The target was a lipocalin-like domain-containing protein from Pseudomonadota: MKNAIFLILTLAASSLSFADHHSLTLEAREAQTEWTITSIDLISTESVITVERDAGEEGRTYVSYHLSYDNNGNGGTYTANARGYVDANTVTSAYAAGVWNRDGILVIMDEIVSHSDGTKTVGRITINPLERTMVMVQYTLD

The starting design was a helical minibinder of 67 residues: SDEDIENLSIEELRELLRKLVAAFDAAMGRKSKNYDGSFFSKDLDDEIKKLIKMIIEVVMILAEKAS

Folding the sequences together gives this model.
Amino acid sequence: MKNAIFLILTLAASSLSFADHHSLTLEAREAQTEWTITSIDLISTESVITVERDAGEEGRTYVSYHLSYDNNGNGGTYTANARGYVDANTVTSAYAAGVWNRDGILVIMDEIVSHSDGTKTVGRITINPLERTMVMVQYTLD
Amino acid sequence: SDEDIENLSIEELRELLRKLVAAFDAAMGRKSKNYDGSFFSKDLDDEIKKLIKMIIEVVMILAEKAS
Repeated sequence: MKNAIFLILTLAASSLSFADHHSLTLEAREAQTEWTITSIDLISTESVITVERDAGEEGRTYVSYHLSYDNNGNGGTYTANARGYVDANTVTSAYAAGVWNRDGILVIMDEIVSHSDGTKTVGRITINPLERTMVMVQYTLD
Repeated sequence: SDEDIENLSIEELRELLRKLVAAFDAAMGRKSKNYDGSFFSKDLDDEIKKLIKMIIEVVMILAEKAS
């Protein structure tokens, strides 16, 4: 759907725009991405979840999430560090802060990410330990 | 309250988002200064959690209005 919209734009108008302000973005709402959980390390006061994703020409990204538990163990805060390996000469990084809560077996996380290029993004993440997947929807803040 | 955030215009929501992100950056800066091993204030952590939730809510509403 979104891809079809971009194709249409290449045909048509371009006028404005790359209106990229389509920053507007539903058209610019980033596609949902799926990541693979590579480990879950359970510690009494913290969990460390690592994930990776192969994004083709954008390279491969690894993220480490460090979840702290609130009093009841059903939620808390977290920090995360990411490294993207784009090619032999290009490495990117990002740092995230967020909150998490359980929803049954799922872990739902909301975060703000600061990327090394100065960009900020906002994301919602669903971690499914049973399927070993993490699904992320994110939005760029201008 | 913030009442009808869903009723704000796109421009009003973007301005609110900028203000919320600025407040979040400031709160994170205060937390970083206190990370040197001192105990963190519960009030500051609660502020940061609230800011994250509000930012996400505003972003989701903006995304919905753009669809």

The starting site lay mainly across the target's β-strands. From binder helix 3, I52 rested on target A97 and G98, I55 on target I112, and I56 on target D110 and V122, while V59, M60 and A63 gathered around target Y139. Binder K49 lay against target T77 and V99 and formed a salt bridge with target D70. From helix 2, V21, F24 and M28 met target K120, I112 and A97, respectively, and D25 formed a salt bridge with target K120.

All structures and outcomes described here were computed predictions, not laboratory measurements. Each candidate was made from, and compared with, the best design so far, termed the parent.

V59→Y was predicted to weaken binding to the target. The parent's valine fitted against target V122 and Y139, whereas the candidate could not be placed with confidence. The much larger aromatic ring probably lacked room at this position.

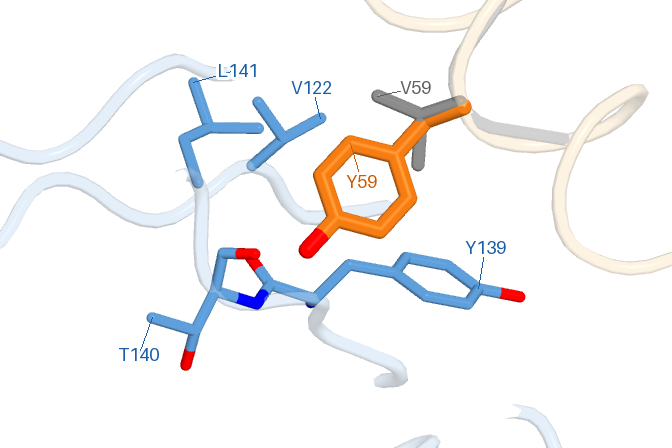
Binder V59→Y laid onto the parent's pose, with the old side chain gray, the new one orange, and target V122, Y139, T140 and L141 blue. Here and below, any dashes link polar atoms that lie close in one sampled model; the text follows the consensus of the predictions, so the two can differ.

With R14→Q/K19→R, the binder's predicted affinity climbed, and the candidate became the parent. Neither helix 2 position had held a steady contact before. Now Q14 grazed target L24 and T25, and R19 grazed target A12. These light contacts near the target's N-terminus may have helped, although the two substitutions were not separated.

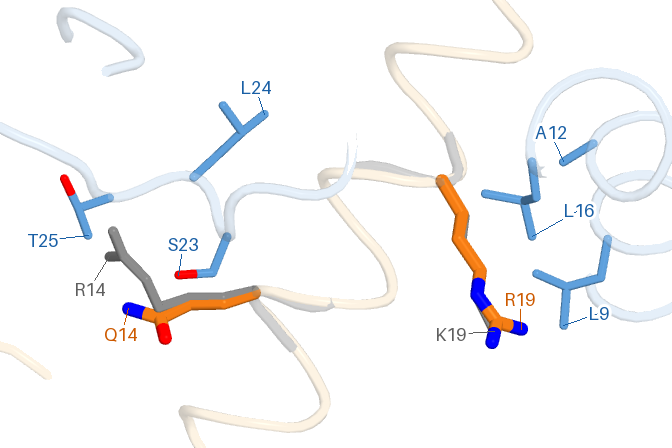
R14→Q/K19→R near target A12, L24 and T25, with the old binder laid onto the new pose.

For this binder, I55→R greatly hindered modelled binding. Isoleucine had made a hydrophobic contact with target I112, and with arginine no reliable pose emerged. A long, charged side chain was presumably hard to accommodate against that nonpolar surface.

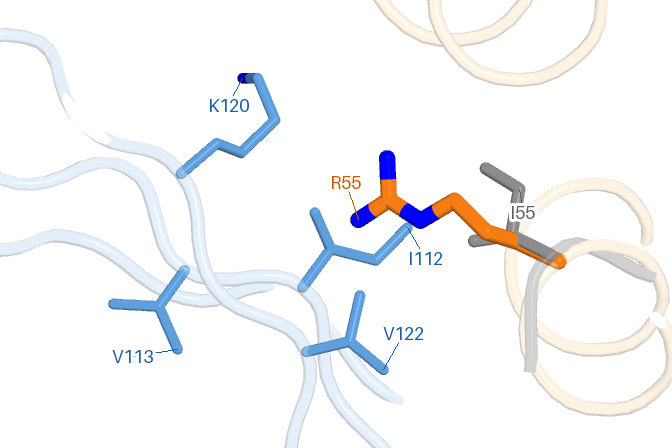
I55→R laid onto the parent's pose, beside target I112, K120 and V122.

I56→V/M60→F strengthened predicted binding, and both substitutions were carried forward. In the parent, I56 contacted target D110; the smaller valine reached target V122 as well. Phenylalanine kept methionine's contacts with target R124 and Y139 and added V137, plausibly because a flat ring offers a broad packing surface. The pose shifted, and binder F24, M28 and I52 lost contact with target A97, Y95 and V99, respectively. The net gain could be assigned only to the pair.

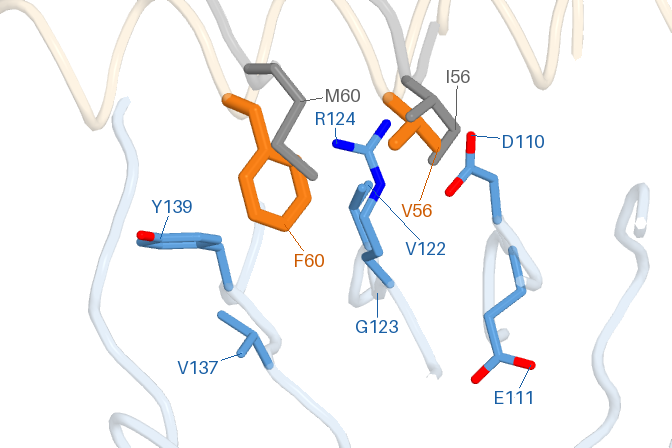
I56→V/M60→F with target D110, V122, R124, V137 and Y139.

Where K50→R was made, computed affinity rose, giving a new parent. Neither lysine nor arginine at this helix 3 position touched the target steadily. The pose shifted, but the contacts did not explain the gain.

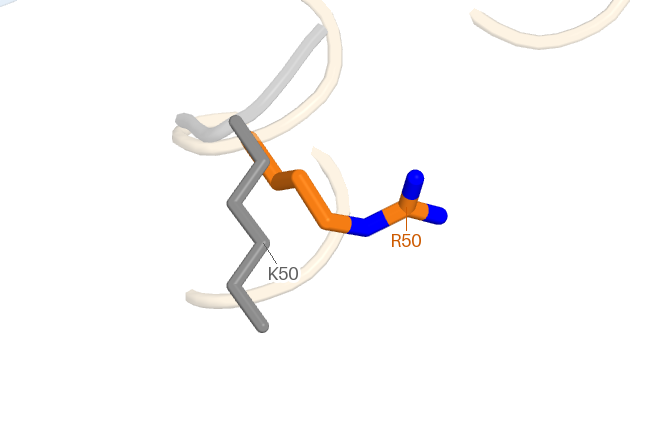
K50→R, with no target residue close enough to be drawn.

D25→Y/I52→V was a severe hindrance to predicted binding. Tyrosine lay against target K120 and hydrogen-bonded to target S114, but the salt bridge to K120 was gone. In the shifted pose, V52 retained target G98, V99 and I112 while exchanging A97 for D110. Loss of the charge pair was a plausible cause, though the shorter side chain at binder position 52 may also have contributed.

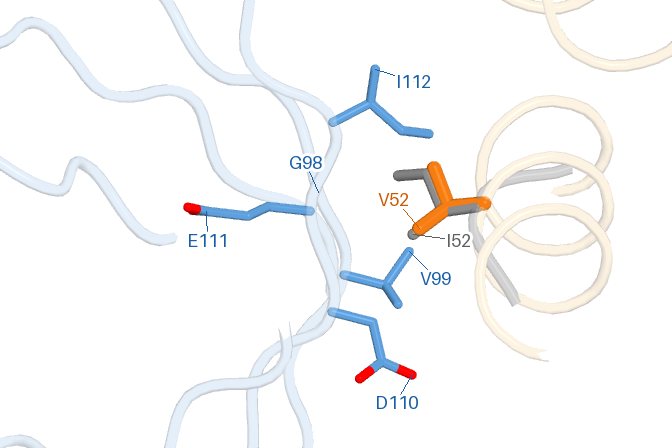
I52→V with target G98, V99, D110 and I112, the old binder laid onto the new pose.

K53→W/A63→M greatly weakened modelled binding. In the parent, K53 rested on target V99 and A63 on target Y139, but the candidate had no dependable placement. Both substitutions added bulk where helix 3 already met the strands, so crowding at either position could have been responsible.

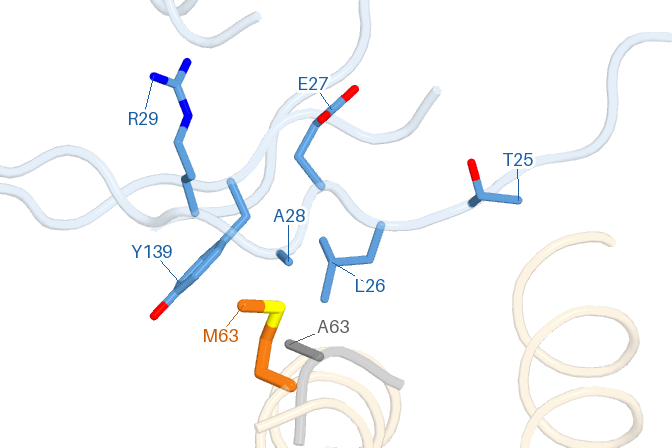
A63→M beside target Y139 and the segment from T25 to R29.

With E47→L/A66→E, predicted affinity was essentially preserved, and the parent was retained. Binder position 47 made no steady contact as either residue. The pose shifted and E66, unlike alanine, brushed target L26, but a carboxylate would be expected to gain little from a leucine.

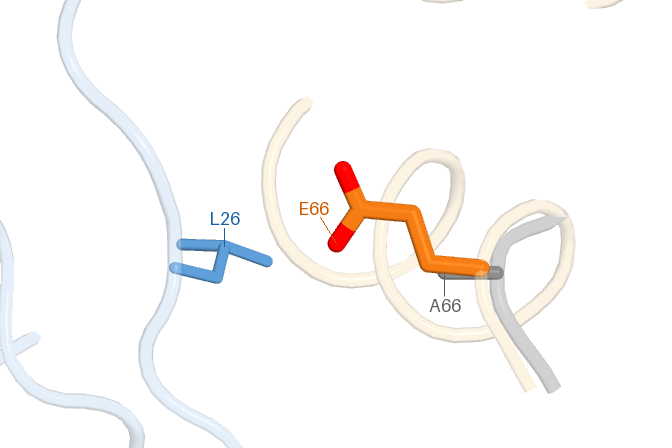
A66→E near target L26, with the old binder laid onto the new pose.

I55→P/V56→A strongly hindered computed binding. The original residues covered target I112, D110 and V122, and their replacement left the pose uncertain. Proline lacks the amide hydrogen that sustains a helix and alanine offers less surface than valine, so helix 3 may have been both distorted and underpacked.

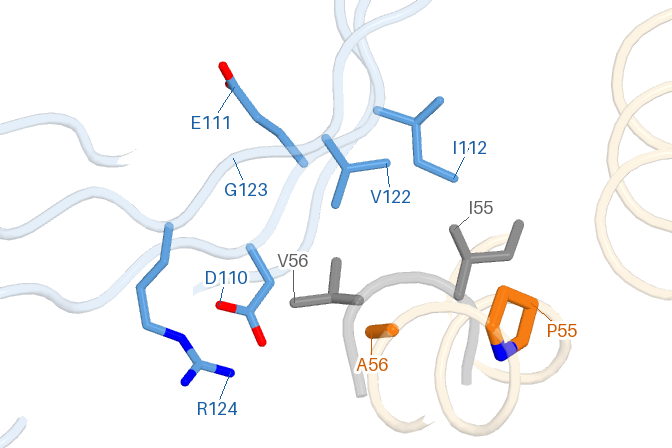
I55→P/V56→A laid onto the parent's pose, with target D110, I112 and V122.

L17→R/K49→Y left predicted binding about unchanged and was not kept. L17 had only skimmed target L24 and L141, whereas arginine settled against L141. Tyrosine kept lysine's contacts with target T77 and V99 and added A97 and G98. As the pose shifted, binder V21 and I55 also reached target L141, and binder I52 reached target E111. Wider contact thus brought no evident benefit, for reasons the structures did not reveal.

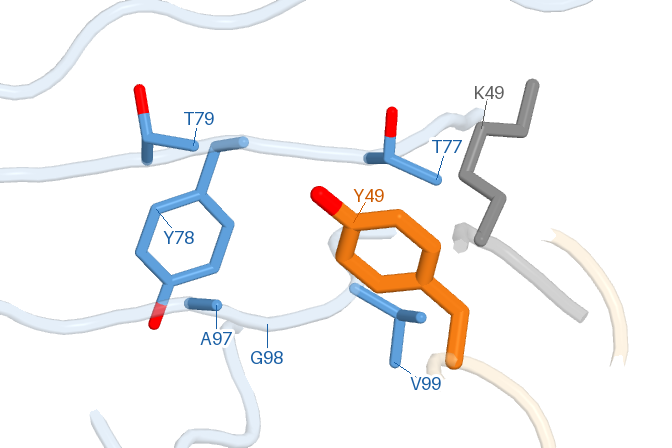
K49→Y with target T77, A97, G98 and V99.

Where A63→N/S67→K was made, modelled affinity slipped. Asparagine stayed against target Y139, as alanine had, and added a hydrogen bond to it, while binder position 67 had no steady contact before or after. The new bond may not have repaid the cost of stripping water from a polar amide.

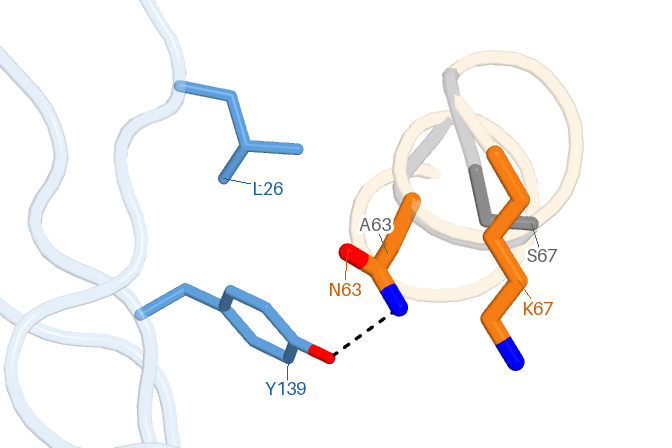
A63→N/S67→K with target L26 and Y139, the old binder laid onto the new pose.

For this binder, D25→T/A63→P greatly hindered predicted binding. Threonine gave up the salt bridge with target K120 and only grazed target L16 and F18. Proline kept target Y139 and added L26, and in the shifted pose binder F60 and L62 gained target G123 and L26, respectively. The lost charge pair, a proline within helix 3, or both probably outweighed these additions.

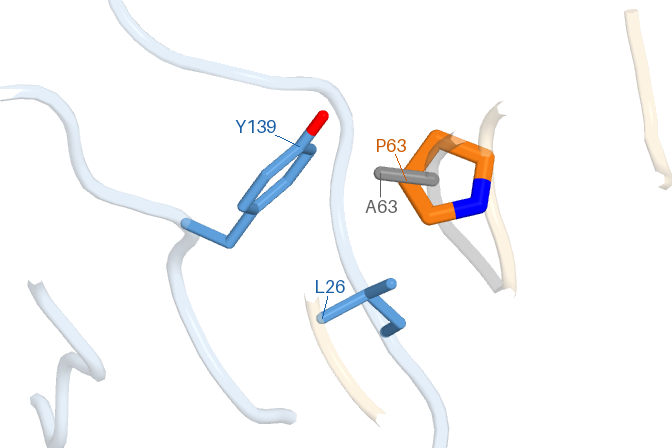
A63→P beside target L26 and Y139, with the old binder laid onto the new pose.

F24→Y/F60→M left computed binding much as it was, and the parent stood. Tyrosine preserved the aromatic contact with target I112 and also reached target K120, while methionine held target R124 and Y139 but lost V137. Either both substitutions mattered little or their effects offset each other.

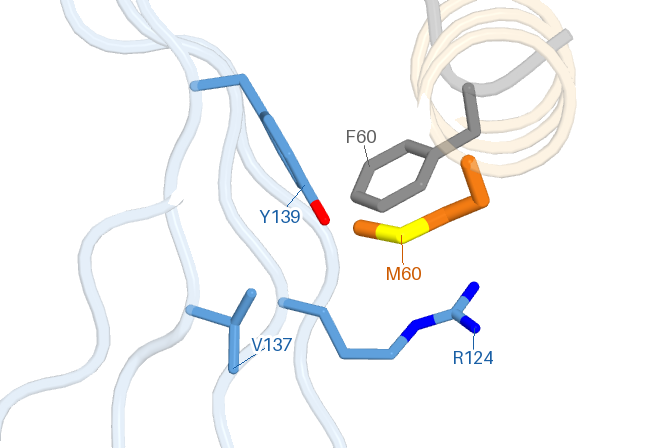
F60→M with target R124, V137 and Y139.

With Q14→E/L17→Y, predicted affinity fell steeply. Both parent residues had lightly touched target L24, and L17 also target L141; the candidate yielded no trustworthy pose. Such slight contacts did not readily explain so large a loss, although the new charge or the bulkier ring may have fitted poorly there.

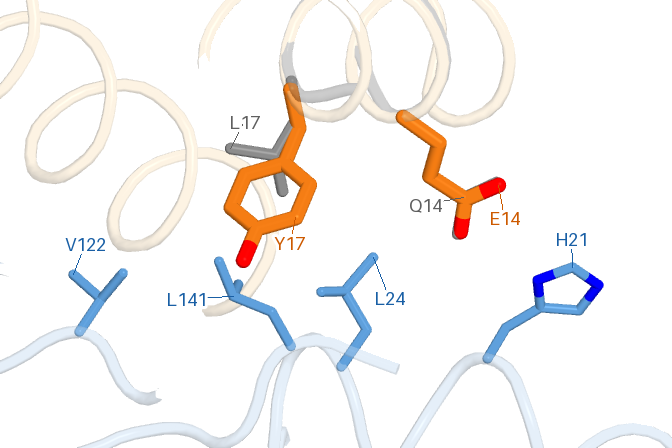
Q14→E/L17→Y laid onto the parent's pose, near target H21, L24 and L141.

M28→E/F60→M hindered modelled binding. Binder M28 had rested on target Y95, whereas glutamate found no steady partner. Position 60 again lost target V137, though binder L62 gained target L26. Since F60→M had been tolerated alongside F24→Y, the loss of methionine's nonpolar contact at position 28 was the likelier cause, but it was not tested alone.

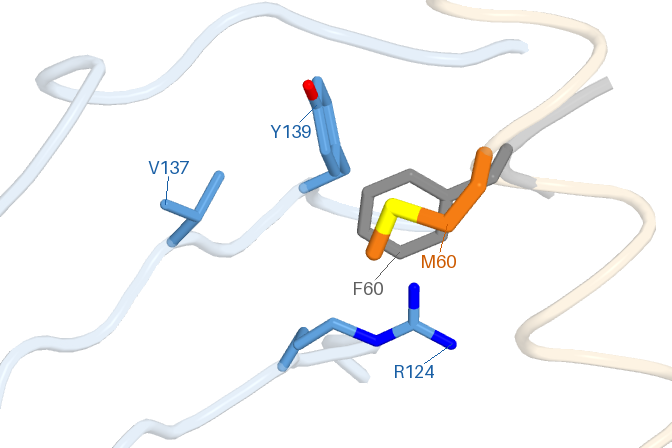
F60→M beside target R124, V137 and Y139.

V56→W/L62→S sharply weakened predicted binding. V56 had fitted against target D110 and V122, and L62 had brushed target L24, but the candidate could not be positioned reliably. Tryptophan was probably too large for the middle of the interface, and serine may also have made the helix less stable.

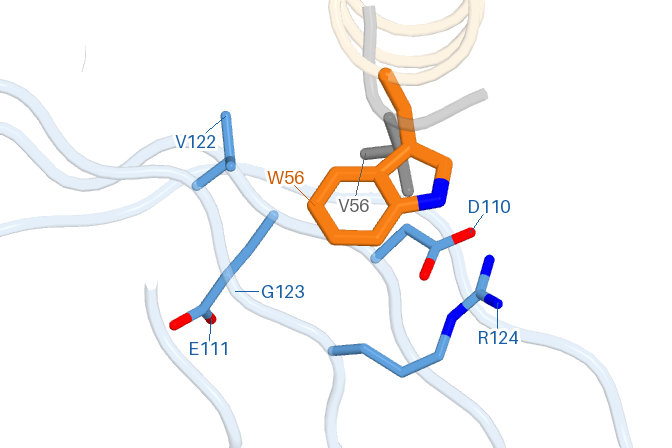
V56→W with target D110, V122 and R124.

Where F24→I was made, computed affinity dropped far below the parent's. The phenyl ring had lain on target I112, and no convincing pose was found without it. As tyrosine had been tolerated here in a paired substitution, the position appeared to need the reach and flat shape of an aromatic ring, beyond hydrophobicity alone.

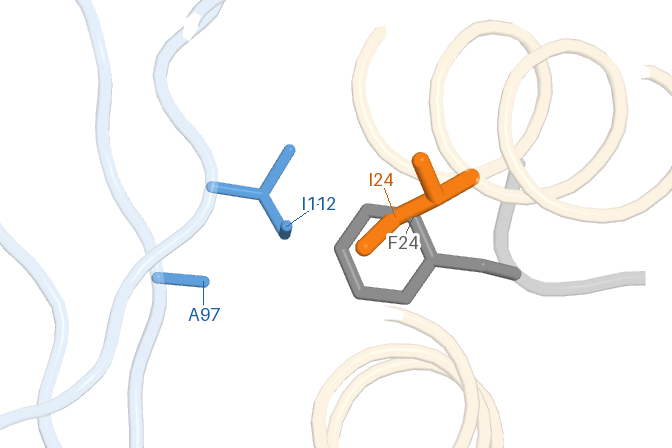
F24→I with target A97 and I112.

For this binder, I55→T/A66→L helped predicted binding, and the candidate became the parent. Threonine kept the contact with target I112, perhaps because it is uncharged and β-branched like isoleucine, a combination that arginine and proline lack. Leucine lay against target L26, where alanine had made no steady contact and glutamate only a glancing one. With the shift in pose, binder L62 also settled on target L26, and binder L17 on target L141. This added hydrophobic packing offered a reasonable explanation, though neither substitution was isolated.

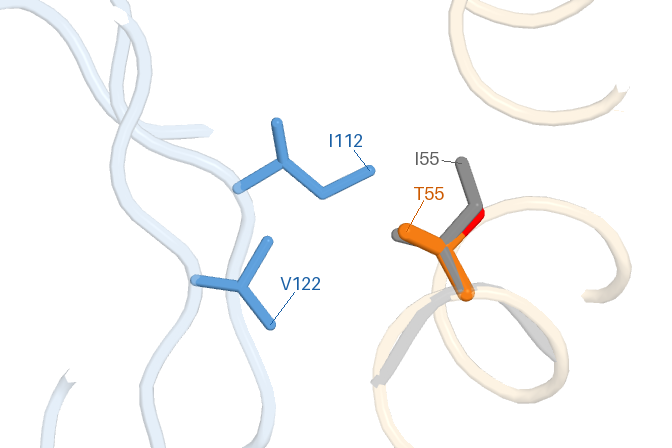
I55→T with target I112 and V122, the old binder laid onto the new pose.

R18→G/K49→A strengthened modelled binding and was carried forward. R18 had hydrogen-bonded to the backbone of target H22, whereas glycine merely skimmed target H21, H22 and L24. Alanine likewise kept only a light touch on target T77 and V99. However, the pose shifted so that binder Q14 formed a backbone-to-backbone hydrogen bond with target L24 and a hydrogen bond to target T25, while binder L17 moved from target L141 to L24. Removing long side chains may have let helix 2 and this target loop settle together.

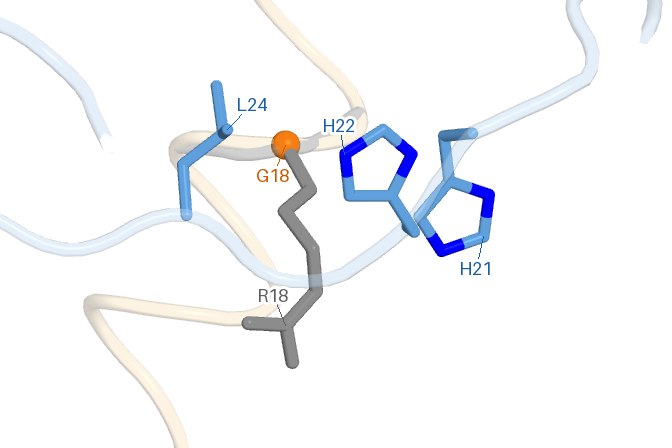
R18→G near target H21, H22 and L24, with the old binder laid onto the new pose.

That candidate was the best overall, with a confidently modelled interface and far better predicted binding than the starting design: SDEDIENLSIEELQELLGRLVAAFDAAMGRKSKNYDGSFFSKDLDDEIARLIKMTVEVVFILAEKLS

It carried R14→Q/R18→G/K19→R/K49→A/K50→R/I55→T/I56→V/M60→F/A66→L.

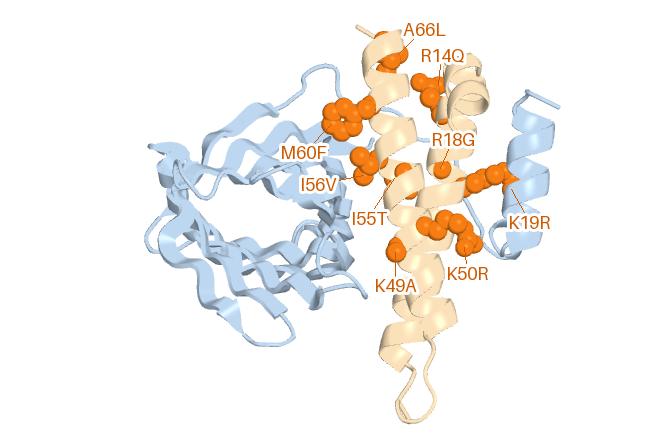
The final complex, with the target pale blue, the binder pale orange, and side chains that differ from the start as orange spheres.

Taken together, the predictions favored a closely fitted, largely nonpolar face of helix 3 against the target's strands. Binder I52 covered target A97 and G98, and compact β-branched residues at positions 55, 56 and 59 covered target I112 and V122. Target Y139 was best met by a small alanine at binder position 63 and phenylalanine, or possibly methionine, at 60. On helix 2, the favored designs had an aromatic ring at 24 against target I112, aspartate at 25 paired with target K120, and methionine at 28 against target Y95.

The predictions also favored engaging the loop near the target's N-terminus. Binder leucines at 17, 62 and 66 met target L24 and L26, and binder Q14 supplied hydrogen bonds once positions 18 and 49 were small. They disfavored added bulk at binder position 59, arginine at 55 and loss of the ring at 24. Less certainly, because the evidence came from paired substitutions, they argued against proline in helix 3, larger residues at 53, 56 or 63, and giving up the salt bridge to target K120.